# Nanobody mutations against a CRM domain-containing protein

The target, a CRM domain-containing protein from Gammaproteobacteria: MELDIQQRRALKAQAHHLKPVILIGQKGLHEALREELENALNHHELVKIKIAADRDSANVIVERLLDMTGATLIQRIGGTATLYRKRPEDL

The starting nanobody, numbered sequentially along its chain: QVQLVESGGGLVQPGRSLRLSCAASGYTRRMPFMAWYRQAPGKQRELVASIGYDGGSYYADSVKGRFTISRDNGKNTVYLQMNSLKPEDTAVYYCNVFGTEYWGQGTQVTVSS

Backbone model:
């Protein structure tokens, strides 16, 4: 589902106050980290992550995270990325 | 099914306050992100405020400092405290599950002398 402009502005504003809850290193997304990210998205819907990698590696990691989770990228600032995913309807 | 019921609207004079409530049913656990929208006659529906699970909030510039969104997860209820109301706040106010098509029926707020 695609967010409209007002919704993106709201999520960006809320993201400013978030602290990273997940740290991702050069190894990228492994199974335990994937499970942690999935749980965070299901619980919080809006999740900030810190990527401890060079710019190019971080870009690849972010693209992979979005593809694997189906999340929307709300904001990318420096080494952080904020992802949004609506909680599954089954919950 | 998720159902949203707004209440608390009414006719008030400028400068007065109202508190809107939105009761969300169909959740056995905590509510997700929730939002208040409003729609004035002849205008598009606009996002007024939203609130995340942990209480982080957003406000449209036109209401910032006057309106406060809050939630009570124990009651699955979201509130909009509207202070210092102005005629331009006149609209039907809708509760919404953020990012979804789940809407309440709306509650009318009219601010007039």
């Amino acid at each position: 589902m695609e967010l409209d402009i007002q919704q993106r502005r709201a999520l960006k504003a809320q993201a400013h106050h978030l602290k990273p809850v997940i740290l991702i290193g050069q190894k990228g997304l492994h199974e335990a980290l994937r499970e942690e990210l999935e749980n965070a998205l299901n619980h919080h819907e809006l999740v900030k992550i810190k990527i401890a990698a060079d710019r190019d590696s971080a870009n690849v990691i972010v693209e992979r995270l979005l593809d694997m989770t189906g999340a929307t990228l709300i904001q990318r600032i420096g080494g952080t990325a904020t992802l949004y995913r609506k909680r599954p309807e089954d919950l | 099914q998720v159902q949203l019921v707004e209440s608390g609207g009414g006719l008030v004079q400028p400068g007065r306050s109202l508190r809107l409530s939105c009761a969300a049913s169909g959740y056995t656990r905590r509510m997700p992100f929730m939002a208040w929208y409003r729609q004035a006659p002849g205008k598009q529906r606009e996002l007024v405020a939203s609130i995340g699970y942990d209480g982080g909030s957003y406000y449209a510039d036109s209401v910032k400092g006057r309106f406060t969104i809050s939630r009570d997860n124990g009651k699955n209820t979201v509130y909009l405290q509207m202070n210092s109301l102005k005629p331009e706040d006149t609209a039907v106010y809708y509760c919404n599950v953020f990012g979804t098509e789940y809407w309440g029926q709306g509650t009318q707020v009219t601010v007039s002398s």

Every structure and binding outcome here is a prediction from modelled complexes, not a measurement.

## 1. S50F

What happens when the nanobody's Ser50, in CDR2, becomes phenylalanine?

S50F is predicted to diminish binding, so the starting design remains the incumbent, the best so far. Ser50 hydrogen-bonds to target Gln14, whereas the ring rests against Ala10, Leu11 and Gln14. The nanobody also loses Gly56's backbone bond to Gln14 and Phe98's contact with Ala10, which suggests crowding.

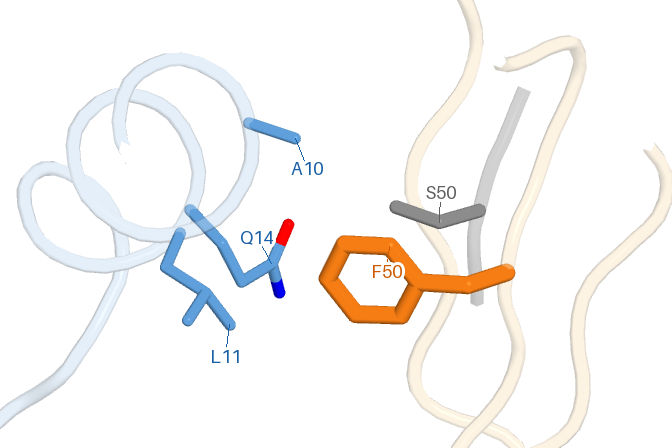
S50F beside target Ala10, Leu11 and Gln14, with the old side chain gray, the new one orange and target residues blue. Only one of the repeated predictions is pictured each time, with dashes for its possible hydrogen bonds; some don't hold up in repeat predictions, and the text doesn't count them.

## 2. Y27H, P32W, Y58L

How does a candidate fare with Y27H and P32W in CDR1 and Y58L in CDR2?

It is far less likely to bind, by the model, and is dropped. In the incumbent, Tyr27 grazes target Arg87, Pro32 leans on it, and Tyr58 covers target Ala10, Ala13 and Gln14. The candidate cannot be placed reliably, and no single mutation can be blamed.

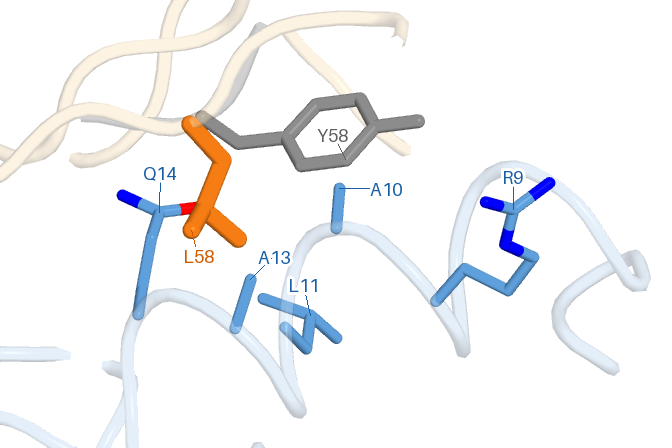
Y58L, overlaid on the incumbent's pose, near target Ala10, Ala13 and Gln14.

## 3. G56D, S57D, T100S

What follows from G56D and S57D in CDR2, together with T100S in CDR3?

Predicted binding is essentially unchanged, and the incumbent stays. Asp56 keeps the backbone bond to target Gln14, which needs no particular side chain, and position 57 still only brushes that residue. Ser100 loses threonine's contact with target Lys86, and Phe98 leaves Ala10. New framework contacts with target Gln6, Gln7 and Ala10 may compensate.

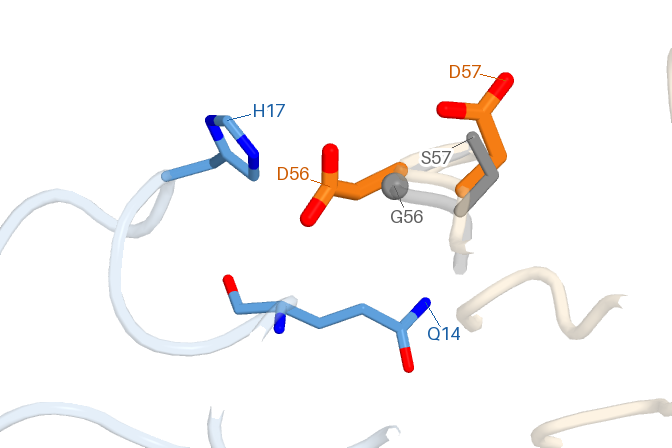
G56D and S57D near target Gln14 and His17.

## 4. Y102R

What does arginine do in place of Tyr102 in CDR3?

Y102R is predicted to boost binding, and this candidate becomes the incumbent. Tyrosine hardly reaches target Glu89, but the long, positively charged arginine forms a salt bridge with it, the likely source of the gain. The nanobody's Arg29 also settles against target Leu91.

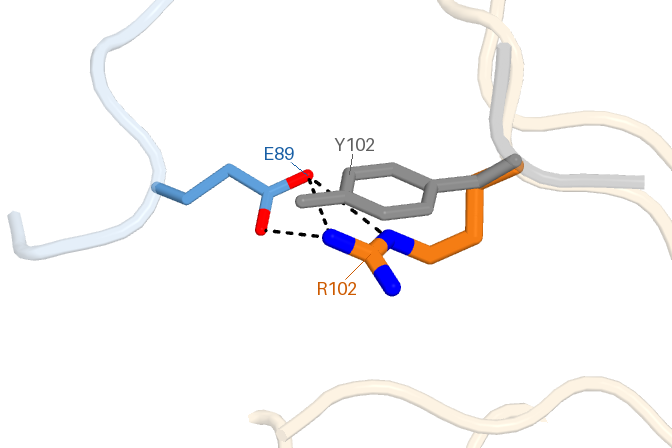
Y102R beside target Glu89.

## 5. S50F

How does S50F fare with Arg102 in place?

The modelled interface deteriorates, and Ser50 stays. The ring again trades a hydrogen bond to target Gln14 for contact with Ala10, Leu11 and Gln14. The rest of CDR2 seems to pay for it: Gly56 and Tyr58 let go of Gln14, and Asp54 loses its hydrogen bond to target His44.

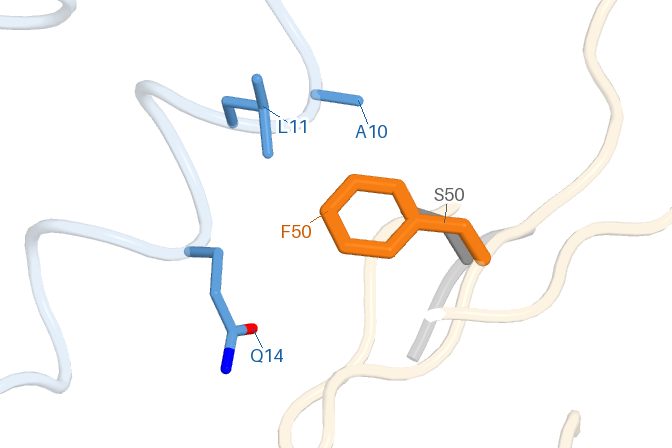
S50F among target Ala10, Leu11 and Gln14.

## 6. F98M

What comes of replacing Phe98 in CDR3 with methionine?

F98M is predicted to diminish binding sharply and is discarded. The phenyl ring fits against target Gln7, Ala10, Leu11 and Tyr84, while methionine retains only Gln7 and Leu11. The nanobody's Arg29 also leaves target Leu91. A flexible chain probably fills this site less well than a broad, rigid ring.

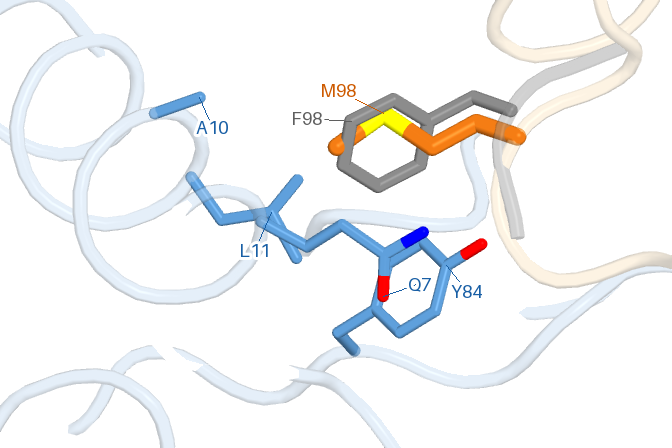
F98M with target Gln7, Ala10, Leu11 and Tyr84.

## 7. Y58F

What is the effect of removing the hydroxyl from Tyr58 in CDR2?

The modelled interface holds steady, and the incumbent keeps tyrosine. Phe58 still covers target Ala10, Ala13 and Gln14, so the ring appears to do the work. Its contact with target Arg9 lapses, while the nanobody's Asp61 gains a salt bridge to that arginine.

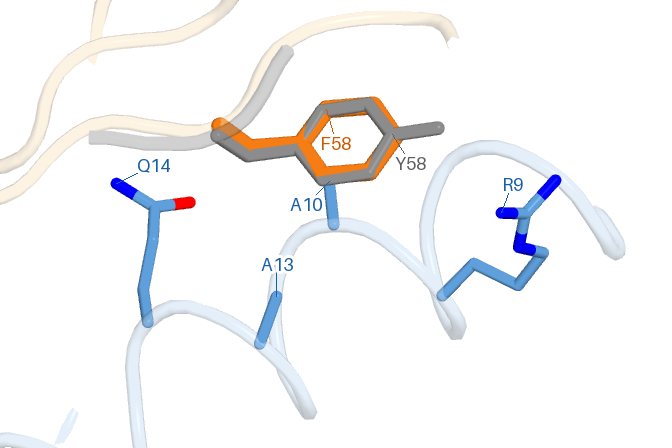
Y58F with target Arg9, Ala10, Ala13 and Gln14.

## 8. S50D

How does aspartate compare with Ser50 in CDR2?

By the model, S50D is much less likely to bind, and it is set aside. No dependable pose emerges to show what replaces serine's hydrogen bond to target Gln14. Plausibly, burying a charge near the target's nonpolar Ala10 and Leu11 is too costly.

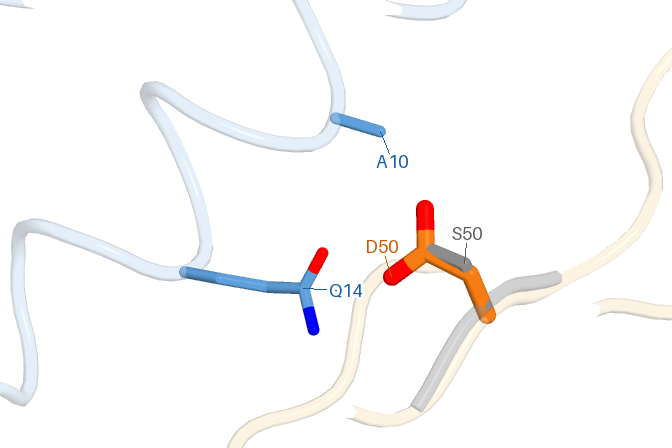
S50D, overlaid on the incumbent's pose, near target Ala10 and Gln14.

## 9. F98L

What happens with leucine at position 98 of CDR3?

A large drop in binding is predicted for F98L, so Phe98 stays. The model finds no trustworthy arrangement for the complex. Leucine is hydrophobic but smaller, and may be unable to span the target surface from Gln7, Ala10 and Leu11 to Tyr84. As with methionine, hydrophobicity alone seems insufficient.

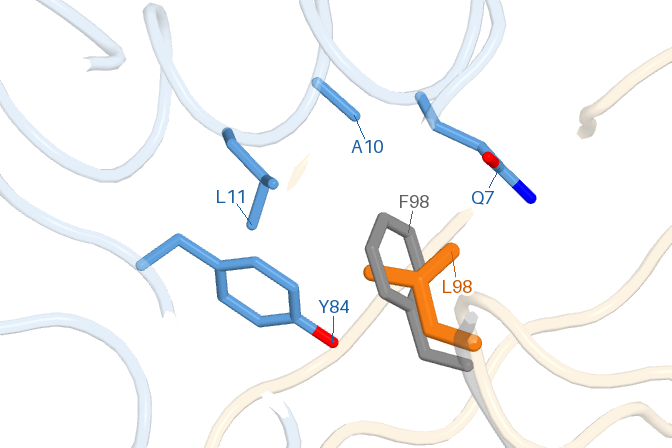
F98L with target Gln7, Ala10, Leu11 and Tyr84.

## 10. F33I, S50K, R102Q

What results from combining F33I in CDR1, S50K in CDR2 and R102Q in CDR3?

The modelled interface deteriorates severely, and none is kept. The mutations remove Phe33's ring from target Leu11, Glu45 and Leu46, replace the serine bonded to Gln14, and take away the charge paired with Glu89. The candidate's pose is too uncertain to interpret, and the three effects cannot be separated.

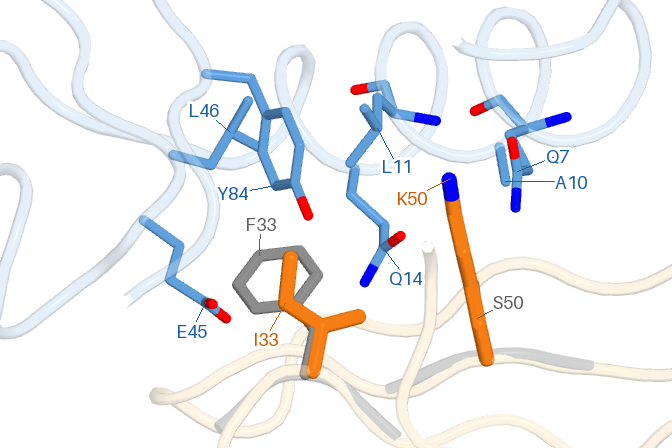
F33I and S50K, overlaid on the incumbent's pose, near target Leu11, Gln14, Glu45 and Leu46.

## 11. R102K

How does lysine compare with Arg102 in CDR3?

R102K is about as likely to bind, by the model, and arginine is retained. Lysine preserves the salt bridge with target Glu89 and also lies against that residue. The position appears to need a positive charge with enough reach, which either side chain supplies.

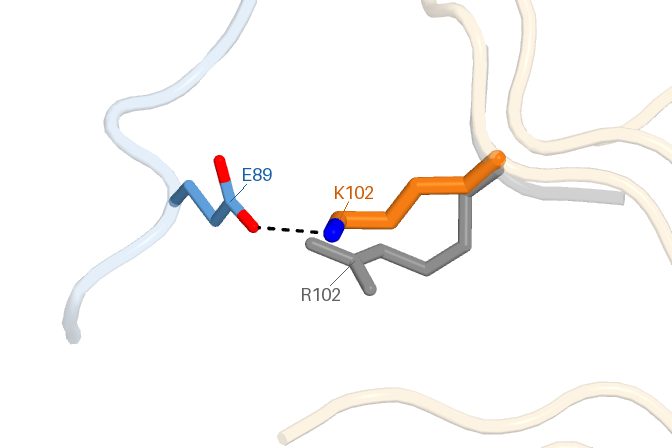
R102K beside target Glu89.

## 12. F33Y

What does adding a hydroxyl to Phe33 in CDR1 do?

F33Y is predicted to diminish binding greatly, leaving the incumbent in place. Tyrosine keeps the backbone bond to target Glu45 and contact with Leu11 and Leu46, but its ring now lies against Gln14 instead of Glu45. The nanobody's Tyr53 and Asp54 lose target His44, and Thr100 loses Lys86. New framework contacts with Gln6, Gln7 and Ala10 suggest that the longer side chain shifts the whole nanobody.

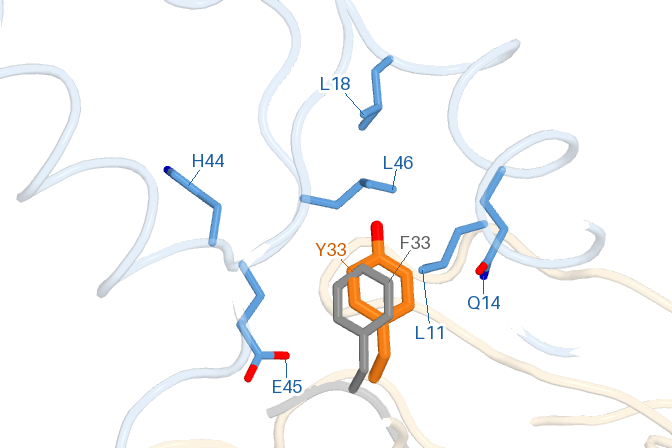
F33Y with target Leu11, Gln14, His44, Glu45 and Leu46.

## 13. F33T, Y53E, G99N

How does a candidate fare with F33T in CDR1, Y53E in CDR2 and G99N in CDR3?

The modelled interface improves, and all three mutations pass into the new incumbent. Thr33 exchanges the ring's nonpolar contacts for hydrogen bonds to target Gln14 and Glu45, keeping the backbone bond to Glu45. Glu53 gives up tyrosine's contact with target His43 and His44 for a salt bridge with Arg87 and a bond to the Glu45 backbone, despite the like charge there.

Where Gly99 only skims the target, Asn99 touches Leu3, hydrogen-bonds to Tyr84 and makes a backbone bond to Lys86. These gains apparently outweigh the bonds lost by the nanobody's Leu47, Asp54 and Gly56, though no mutation can be credited alone.

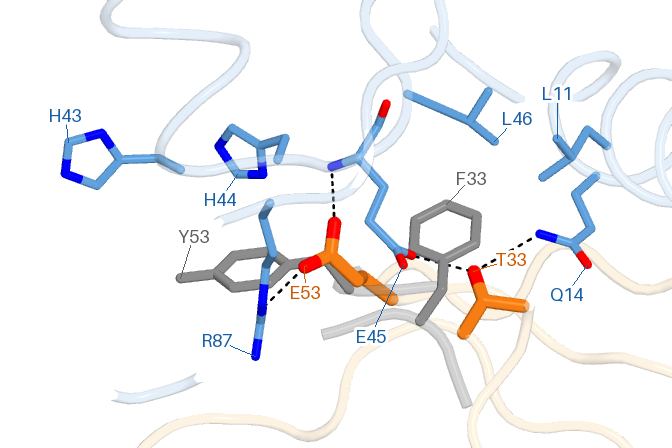
F33T and Y53E with target Gln14, His43, His44, Glu45 and Arg87.

## 14. F98Y

What follows when Phe98 in CDR3 becomes tyrosine?

The candidate is far less likely to bind, by the model, and is not kept. Tyr98 retains target Gln7 and Leu11, loses Ala10, and gains a hydrogen bond to Gln14 and a backbone bond to Lys86. Although Leu47 and Glu53 also gain bonds, to target Gln6 and His44, both Thr33 and Glu53 lose their hold on target Glu45. Accommodating the hydroxyl may pull the nanobody away from that loop.

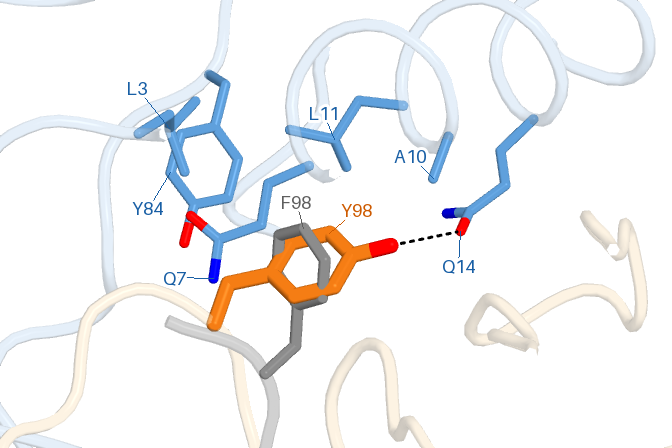
F98Y with target Gln7, Ala10, Leu11 and Gln14.

## 15. Y58F

What does Y58F in CDR2 do in the present incumbent?

Predicted binding again hardly moves, and Tyr58 remains. Either ring lies against target Arg9, Ala10 and Ala13, so the hydroxyl looks dispensable. The salt bridge from the nanobody's Asp61 to Arg9 reappears without evident benefit.

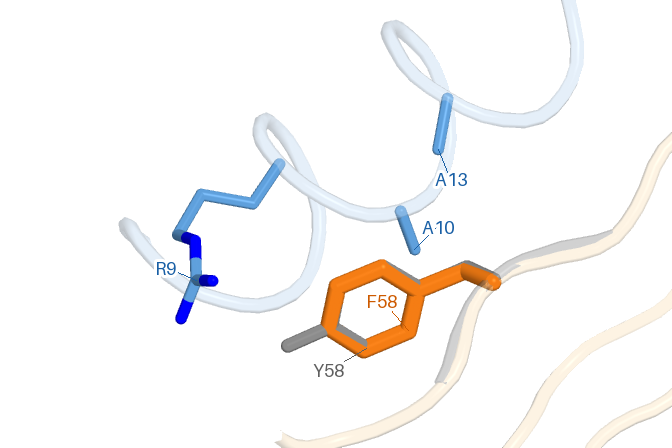
Y58F with target Arg9, Ala10 and Ala13.

## 16. S50F

How does S50F fare alongside Thr33, Glu53 and Asn99?

Here S50F is predicted to boost binding, and it joins the incumbent. As before, the ring replaces serine's bond to target Gln14 with contact against Ala10, Leu11 and Gln14. Thr33 loses its bond to Gln14, and Glu53 its bond to the Glu45 backbone. In the framework, however, Tyr37 gains a hydrogen bond to target Gln7, while Arg45 and Leu47 make backbone bonds to Gln6.

Phe33 also occupied target Leu11 in the earlier attempts, so the smaller Thr33 may leave room for the new ring. In addition, the Gly56 bond that S50F previously broke is already gone. Neither explanation is tested separately.

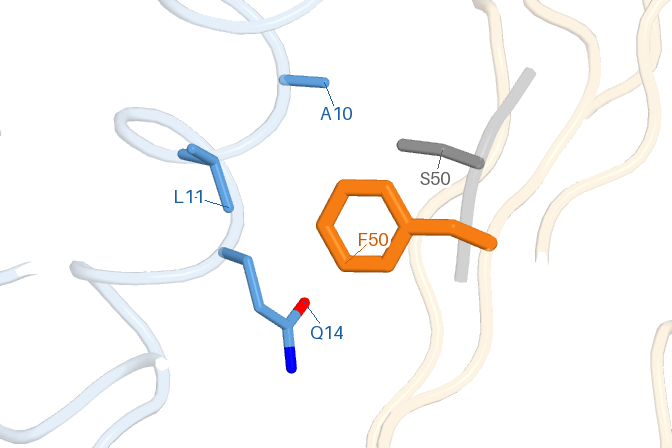
S50F next to target Ala10, Leu11 and Gln14.

## 17. E101D

What is the effect of shortening Glu101 in CDR3 to aspartate?

The modelled interface is neither better nor worse to any clear degree, so Glu101 stays. Both acidic side chains touch target Met1, a contact that seems indifferent to the difference in length.

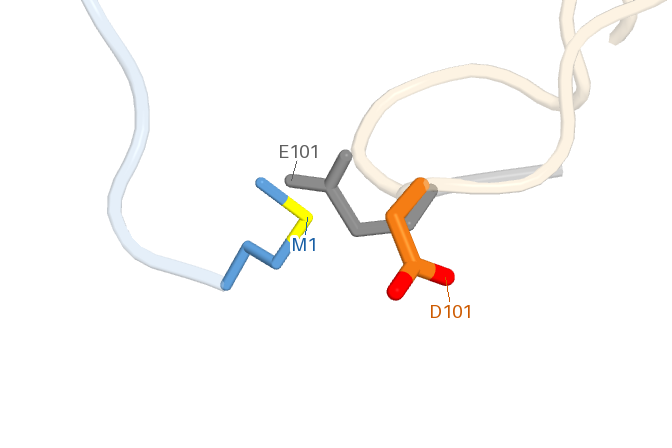
E101D beside target Met1.

## What the predictions favor

The best design is candidate 16, carrying F33T, S50F, Y53E, G99N and Y102R: QVQLVESGGGLVQPGRSLRLSCAASGYTRRMPTMAWYRQAPGKQRELVAFIGEDGGSYYADSVKGRFTISRDNGKNTVYLQMNSLKPEDTAVYYCNVFNTERWGQGTQVTVSS

It is far more likely to bind than the starting nanobody, by the model, and its interface is predicted with confidence.

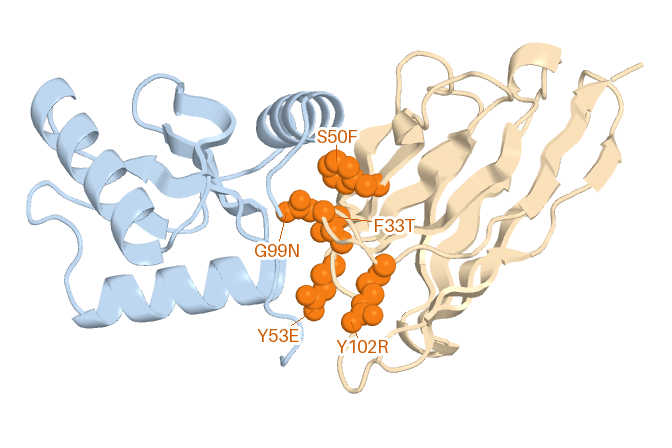
The final complex, with the target pale blue, the nanobody pale orange and side chains that differ from the start as orange spheres.

The predictions favor aromatic rings along the target helix running from Gln6 to Gln14. The nanobody's Phe98, against target Gln7, Leu11 and Tyr84, outperforms every replacement tried. Position 58 takes tyrosine or phenylalanine over Ala10 and Ala13. Phe50 helps only in the design carrying Thr33, Glu53 and Asn99.

Around these rings, the model favors polar partners. Thr33 bonds to target Glu45, Asn99 to Tyr84 and the Met1 backbone, and Glu53, in the final complex, to His43. Framework residues hold target Gln6 and Gln7, CDR1 meets Arg87 and Leu91, and position 102 needs arginine or lysine opposite Glu89.

The predictions argue against methionine or leucine at nanobody position 98, tyrosine at 33 or 98, aspartate at 50, and phenylalanine at both 33 and 50 together.